# Nanobody replacements at the surface of ribonuclease H

The target is ribonuclease H from Salmonella gallinarum.

Target sequence: MLKQVEIFTDGSCLGNPGPGGYGAILRYRGHEKTFSEGYTLTTNNRMELMAAIVALEALKEHCEVTLSTDSQYVRQGITQWIHNWKKRGWKTAEKKPVKNVDLWKRLDAALGQHQIKWVWVKGHAGHPENERCDELARAAAMNPTQEDSGYQAEA

Starting nanobody, numbered sequentially along the chain: EVQLVESGGGLVQPGRSLTLSCAASGSIFEKDIWGWYRQAPGKQRELVAAIMREQTHLADSVKGRFTISRDNAKNSIYLQMNSLRPEDTALYYCARWEFFPTRKIYWGQGTQVTVSS

This is the structural model for those sequences.
Amino acid sequence: MLKQVEIFTDGSCLGNPGPGGYGAILRYRGHEKTFSEGYTLTTNNRMELMAAIVALEALKEHCEVTLSTDSQYVRQGITQWIHNWKKRGWKTAEKKPVKNVDLWKRLDAALGQHQIKWVWVKGHAGHPENERCDELARAAAMNPTQEDSGYQAEA
Amino acid sequence: EVQLVESGGGLVQPGRSLTLSCAASGSIFEKDIWGWYRQAPGKQRELVAAIMREQTHLADSVKGRFTISRDNAKNSIYLQMNSLRPEDTALYYCARWEFFPTRKIYWGQGTQVTVSS
Repeated sequence: MLKQVEIFTDGSCLGNPGPGGYGAILRYRGHEKTFSEGYTLTTNNRMELMAAIVALEALKEHCEVTLSTDSQYVRQGITQWIHNWKKRGWKTAEKKPVKNVDLWKRLDAALGQHQIKWVWVKGHAGHPENERCDELARAAAMNPTQEDSGYQAEA
Repeated sequence: EVQLVESGGGLVQPGRSLTLSCAASGSIFEKDIWGWYRQAPGKQRELVAAIMREQTHLADSVKGRFTISRDNAKNSIYLQMNSLRPEDTALYYCARWEFFPTRKIYWGQGTQVTVSS
């Protein structure tokens, strides 16, 4: 039987684009590991993706993962867009590059290593772990130490 | 609806100090993030300073010269600007990011700071 783990995620960004950060919590059998990092110039959507990516990539074996996020961007990508993106070689219907494609590819690869159950959270009320992730993400955004080398500003 | 009103801008000589204030109408804001941004003519808006509870952030260009603080009783934040330089000349904006559940961002109208000899 695969290990059953829980992942909670959130991203934050000041000014969007601007300094940002992510927070994630990985929980297994009552034990928790947290992930948080701040970036000097990024976006909220990139930090939402990074939270999931980092936590998934920390898993050392195939797992059954319950992955919680309140990101509508992640939800729409997972439920509506990613199938066609992969079919079209990571291009939009208009044949343009997918925005944040670097992170979407990385997330897709990380998801493929596990059995994923998504939990789409509406706000943070009644979701203390996602609220904790928001606090981690905001604190990281306030003290960014990393460069988001994949971020490309729109002209 | 929260409104942000900046004040304290003006014309000053290099090396002098100014204190900017930003007052918010009617809200409890302890967990919100407050920030100061600036925009010089022909340049993009940049983050200068931010505060969330006790944690502060300062842009590298102003570290050692500027400090940010808050007064919860007055529903206000302040930017103390010391050792002003001509490159600090800009329109300074206050911004507030509400904590959950709304997570709205509010912007002020801006206050001009001009540093000129």

All structures and binding effects described here are computed predictions, not measurements.

## The CDR2 edge and the CDR3 loop

Step 1 makes the replacement T56K in CDR2, and predicted affinity is essentially unchanged. Threonine and lysine both only graze the target's Met142, which suggests that this side chain contributes little to the interface. The starting design remains the current lead.

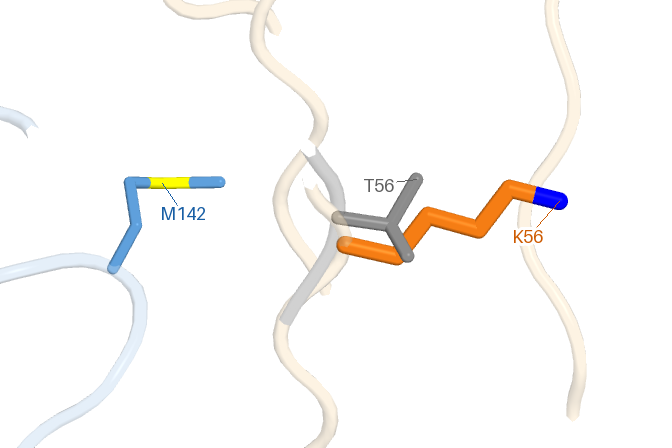
T56K beside target Met142, with the old side chain in gray, the new one in orange and the target residue in blue. Only one of the repeated predictions is pictured each time, with dashes for its possible hydrogen bonds; the description keeps to bonds found in a majority of the models.

Step 2, E98Y in CDR3, also leaves predicted binding about level and is not kept. Glu98 hydrogen-bonds through its backbone to target Arg138, whereas Tyr98 finds no lasting partner. A new salt bridge between binder Arg53 and target Glu135 may help offset the loss.

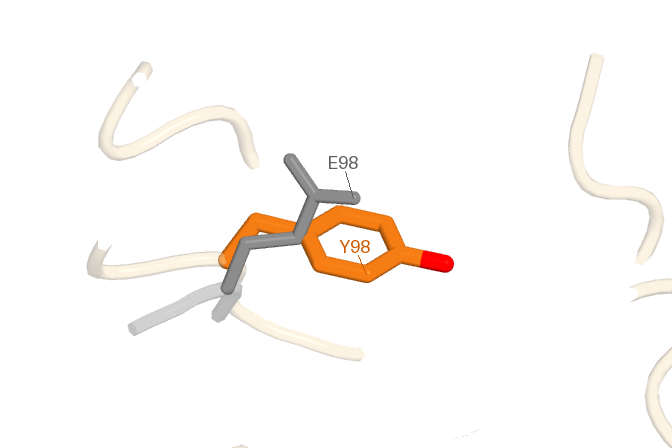
E98Y, with no target residue near enough to be drawn.

Step 3 is F99G in CDR3, and predicted affinity increases greatly. Phe99 lies against target Glu131, Asp134 and Arg138, while glycine only brushes Asp134 and Arg138. Binder Phe100 now reaches target Val121 and binder Arg53 pairs with target Glu135, although contacts from binder Tyr37 to target Gly15 disappear. The ring was probably a poor match for this charged helix face, and glycine may also let the loop settle more favorably. This design becomes the current lead.

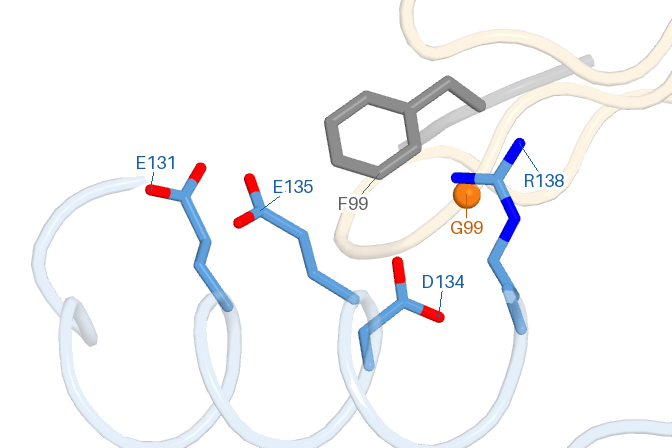
F99G with target Glu131, Asp134, Glu135 and Arg138.

## Around target Met142 and Leu14

With A50Y in CDR2, step 4 is far less likely to bind, by the model. Ala50 rests on target Met142. Tyrosine touches Ala139 as well, but the whole nanobody shifts, and its framework residue Leu47 leaves target Leu14 and Pro19 for Met142. There seems to be no room for a large ring in the original pose, so alanine stays.

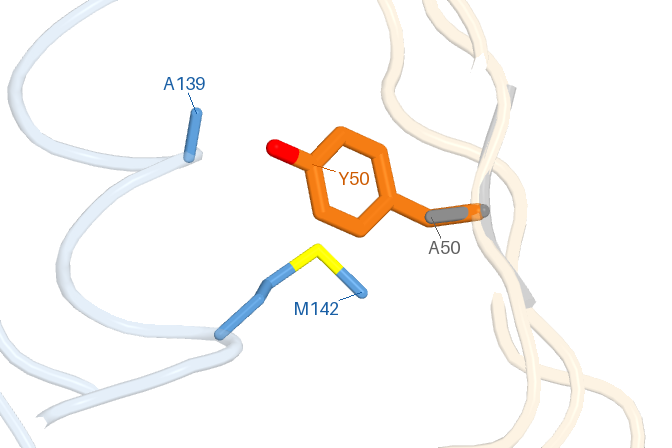
A50Y with target Ala139 and Met142, the old binder superimposed on the new pose.

Step 5 combines CDR2 and CDR3 replacements, H57Y/W97Q, and predicted binding is improved. Tyr57 covers target Pro19, Met142 and Pro144 as histidine did, but without the hydrogen bond to the Met142 backbone. Gln97 exchanges tryptophan's packing against target Leu14 for a hydrogen bond to the Cys13 backbone. Nearby, binder Tyr37 moves its hydrogen bond from the backbone of target Leu14 to that of Gly15. A polar side chain may suit this accessible main chain, but neither replacement can take the credit alone. Both are carried forward.

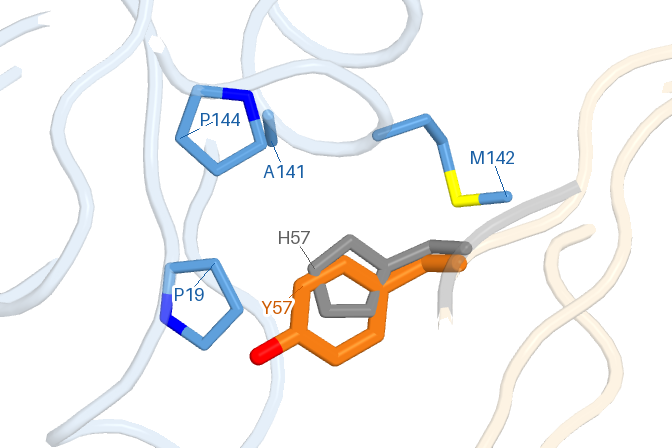
H57Y among target Pro19, Ala141, Met142 and Pro144.

Step 6, Q55L in CDR2, makes no appreciable difference to predicted affinity. Leucine preserves the packing against target Ala139 and Met142 but cannot form glutamine's hydrogen bond to the Ala139 backbone. That bond appears dispensable, though the current lead keeps Gln55.

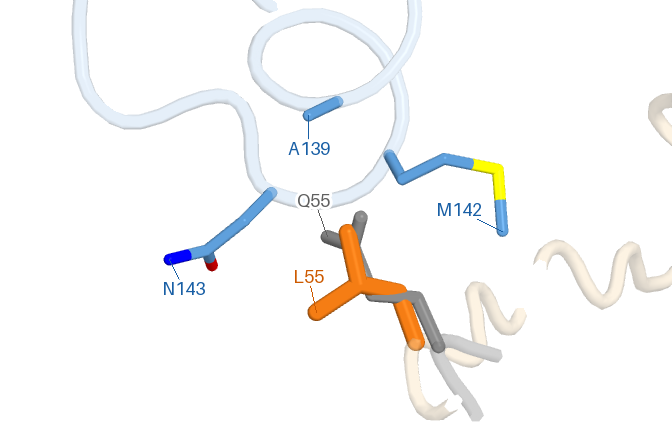
Q55L next to target Ala139, Met142 and Asn143.

## The acidic pocket and its rim

In step 7, K31E/F100K alters CDR1 and CDR3, and predicted affinity decreases. Binder position 31 bonds to target Arg138 through its backbone with either side chain. Phe100 by now nestles against target Asp70, Val121, His127, Asn130, Glu131 and Asp134. Lysine gives up much of that packing and forms salt bridges with target Asp10 and Asp70. These may not repay the loss of the ring, although the charge reversal at 31 could also contribute. Neither replacement is kept.

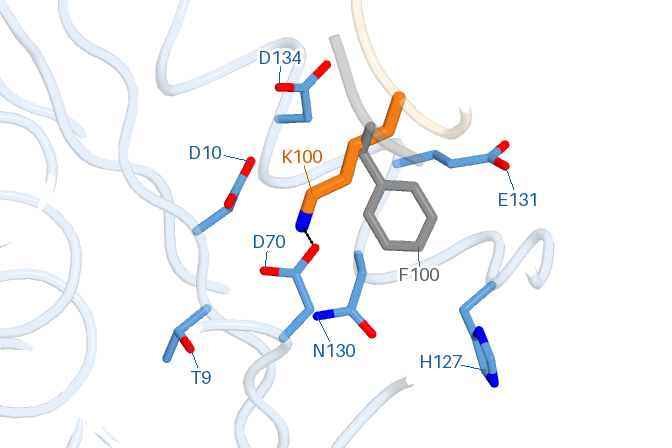
F100K with target Thr9, Asp10, Asp70, His127, Asn130, Glu131 and Asp134.

Step 8 introduces I51M/P101S, in CDR2 and CDR3, and predicted binding is sharply reduced. Either residue at binder position 51 scarcely reaches target Met142. Pro101 sits against target Gly123 and His124, whereas serine hydrogen-bonds to Asp70, and the neighboring binder Phe100 loses target Val121 and His127. Proline's rigidity may hold the loop in place, but an effect of Met51 within the nanobody cannot be excluded. The current lead stands.

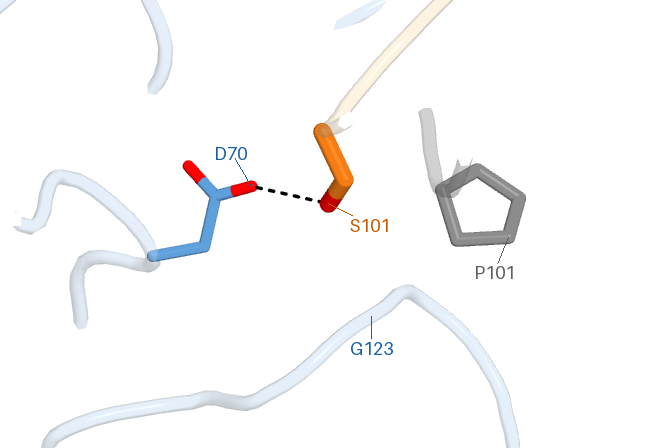
P101S with target Asp70 and Gly123, the old binder overlaid on the new pose.

Step 9, R103K in CDR3, gives a design that is more likely to bind, by the model. Arginine forms salt bridges with target Asp10, Asp70 and Asp134. Lysine retains Asp10 and Asp70 and takes Glu48 in place of Asp134. Since the charge is the same, the gain plausibly comes from how the compact ammonium group fits among these carboxylates. Lys103 joins the current lead.

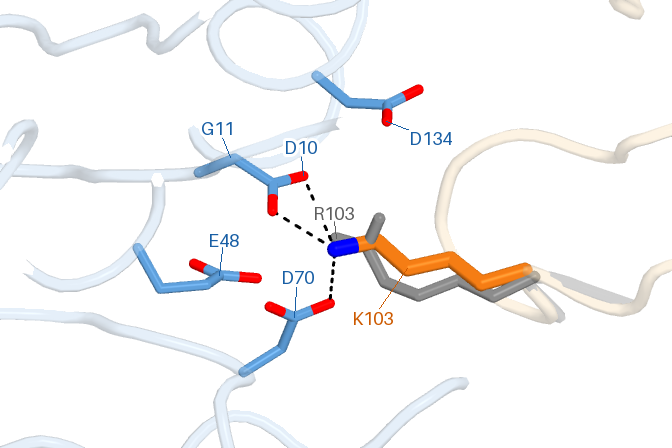
R103K amid target Asp10, Gly11, Glu48, Asp70 and Asp134.

For step 10, P101T/K103N in CDR3, predicted affinity decreases steeply. Thr101 has no stable contact to replace proline's with target Gly123 and His124. Asn103 hydrogen-bonds to target Asn44 but, being neutral, forfeits lysine's salt bridges. Binder Met52 also comes away from target Ala139 and Met142. Lost charge and altered loop shape could both matter, and the pair is dropped.

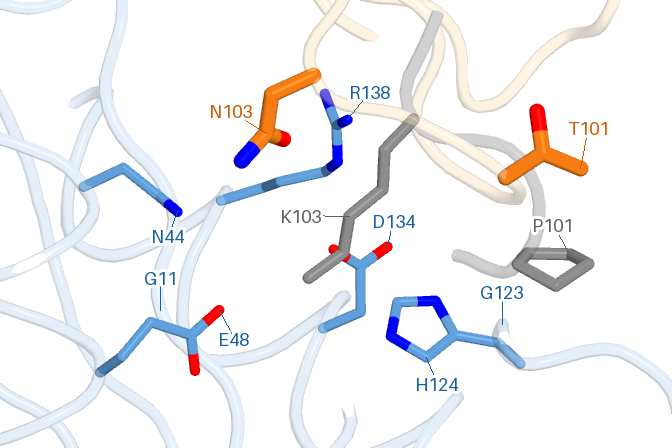
P101T/K103N with target Gly11, Asn44, Glu48, Gly123, His124, Asp134 and Arg138.

## The CDR2 patch and the aromatic contacts

Step 11 repeats Q55L, now alongside Lys103, and predicted binding is again much the same. Leucine still lies against target Ala139 and Met142, and only the hydrogen bond to the Ala139 backbone is lost. Packing seems sufficient here in both backgrounds. Gln55 is retained.

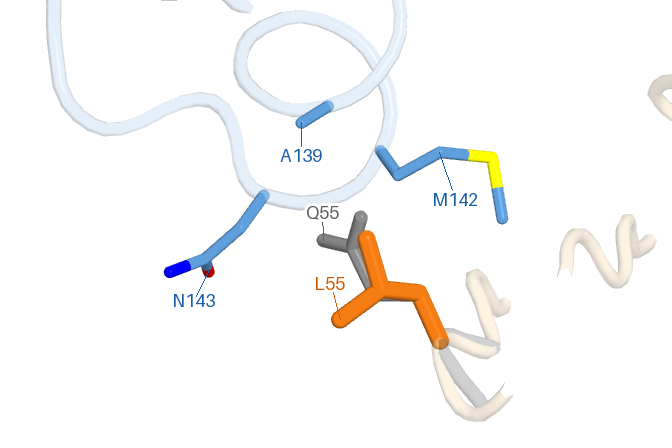
Q55L shown with target Ala139, Met142 and Asn143.

Step 12 brings K31W/F100Y, and predicted binding is reduced. Trp31 preserves the backbone bond to target Arg138. Tyr100 keeps phenylalanine's partners, touches target Gly126 and adds hydrogen bonds to the backbones of Ala125 and His127, while binder Pro101 slips off target Gly123. These mostly richer contacts do not explain the decline. Burying the hydroxyl or losing Lys31 may carry a cost, and neither replacement goes forward.

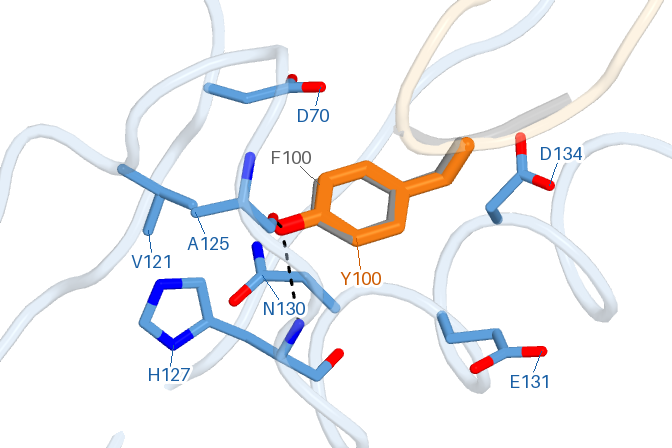
F100Y with target Asp70, Val121, Ala125, His127, Asn130, Glu131 and Asp134.

Step 13, T56W/F100N, leaves the nanobody less likely to bind, by the model. Trp56, like threonine, only skims target Met142. Asn100 hydrogen-bonds to target Asp10 and the Asn130 backbone, but of the ring's broad packing only that with Asp134 survives. This loss is the likelier cause, though the paired change leaves it unproven. The current lead is unchanged.

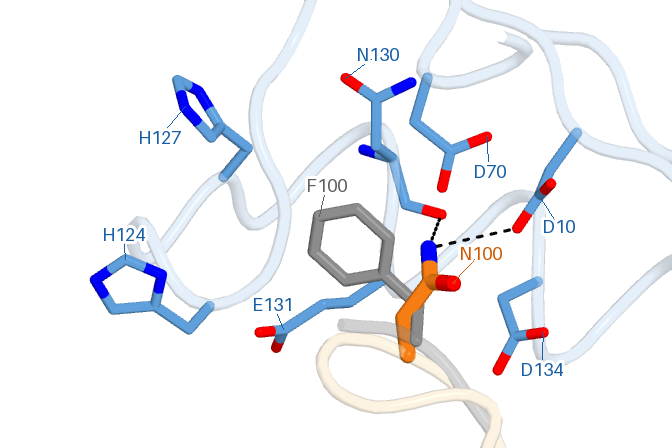
F100N with target Asp10, Asp70, His124, His127, Asn130, Glu131 and Asp134.

In step 14, Y57F removes a hydroxyl from CDR2, and predicted affinity holds about steady. Phenylalanine covers target Pro19, Met142 and Pro144 just as tyrosine does, suggesting that the ring supplies the useful contact. Tyr57 stays.

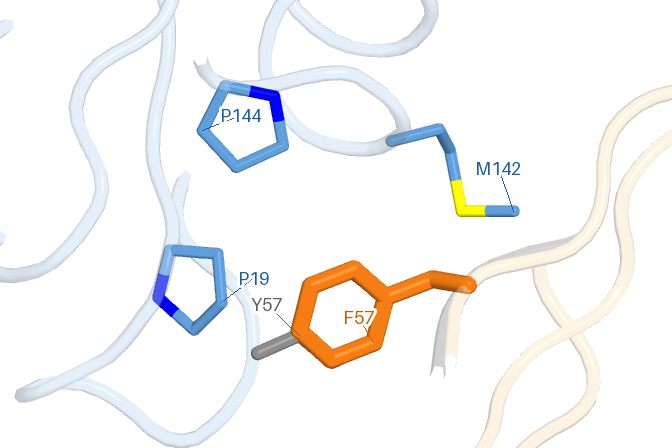
Y57F against target Pro19, Met142 and Pro144.

## The whole interface

The best design comes from step 9 and carries H57Y/W97Q/F99G/R103K. Its predicted binding is greatly improved over the start, and its interface is modelled with confidence.

Final sequence: EVQLVESGGGLVQPGRSLTLSCAASGSIFEKDIWGWYRQAPGKQRELVAAIMREQTYLADSVKGRFTISRDNAKNSIYLQMNSLRPEDTALYYCARQEGFPTKKIYWGQGTQVTVSS

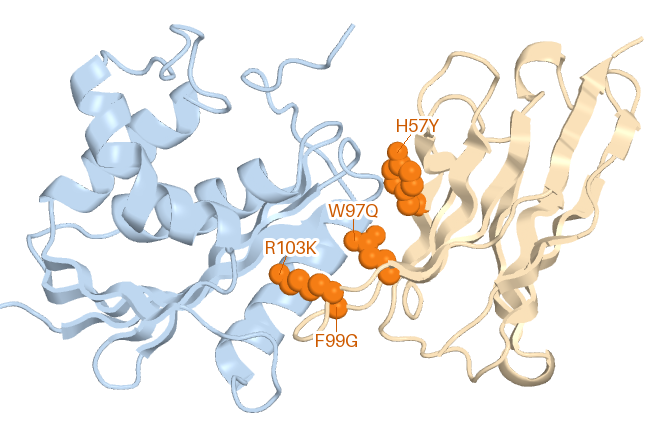
The final complex, with the target in pale blue, the binder in pale orange and side chains that differ from the start as orange spheres.

The predictions favor a CDR3 that combines positive charge with close packing. Binder Lys103 meets target Asp10, Glu48 and Asp70, Phe100 fills the surface around target Val121, His127 and Asp134, and Pro101 rests on target Gly123 and His124. Glycine in place of phenylalanine at 99 gives the largest predicted gain, despite making little contact itself.

Around target Met142, the model favors a small residue at binder position 50, packing from Met52, and an aromatic ring at 57, where tyrosine and phenylalanine serve about equally. Binder Tyr37 and Gln97 offer hydrogen bonds to the target backbone at Gly15 and Cys13, though the benefit of Gln97 is seen only together with Tyr57. Leucine at 55 and, in the starting design, lysine at 56 or tyrosine at 98 are tolerated without gain.

The predictions argue against bulk at binder position 50 and, on the evidence of paired replacements, against giving up Phe100, Pro101 or the charge at 103, even in exchange for new polar contacts.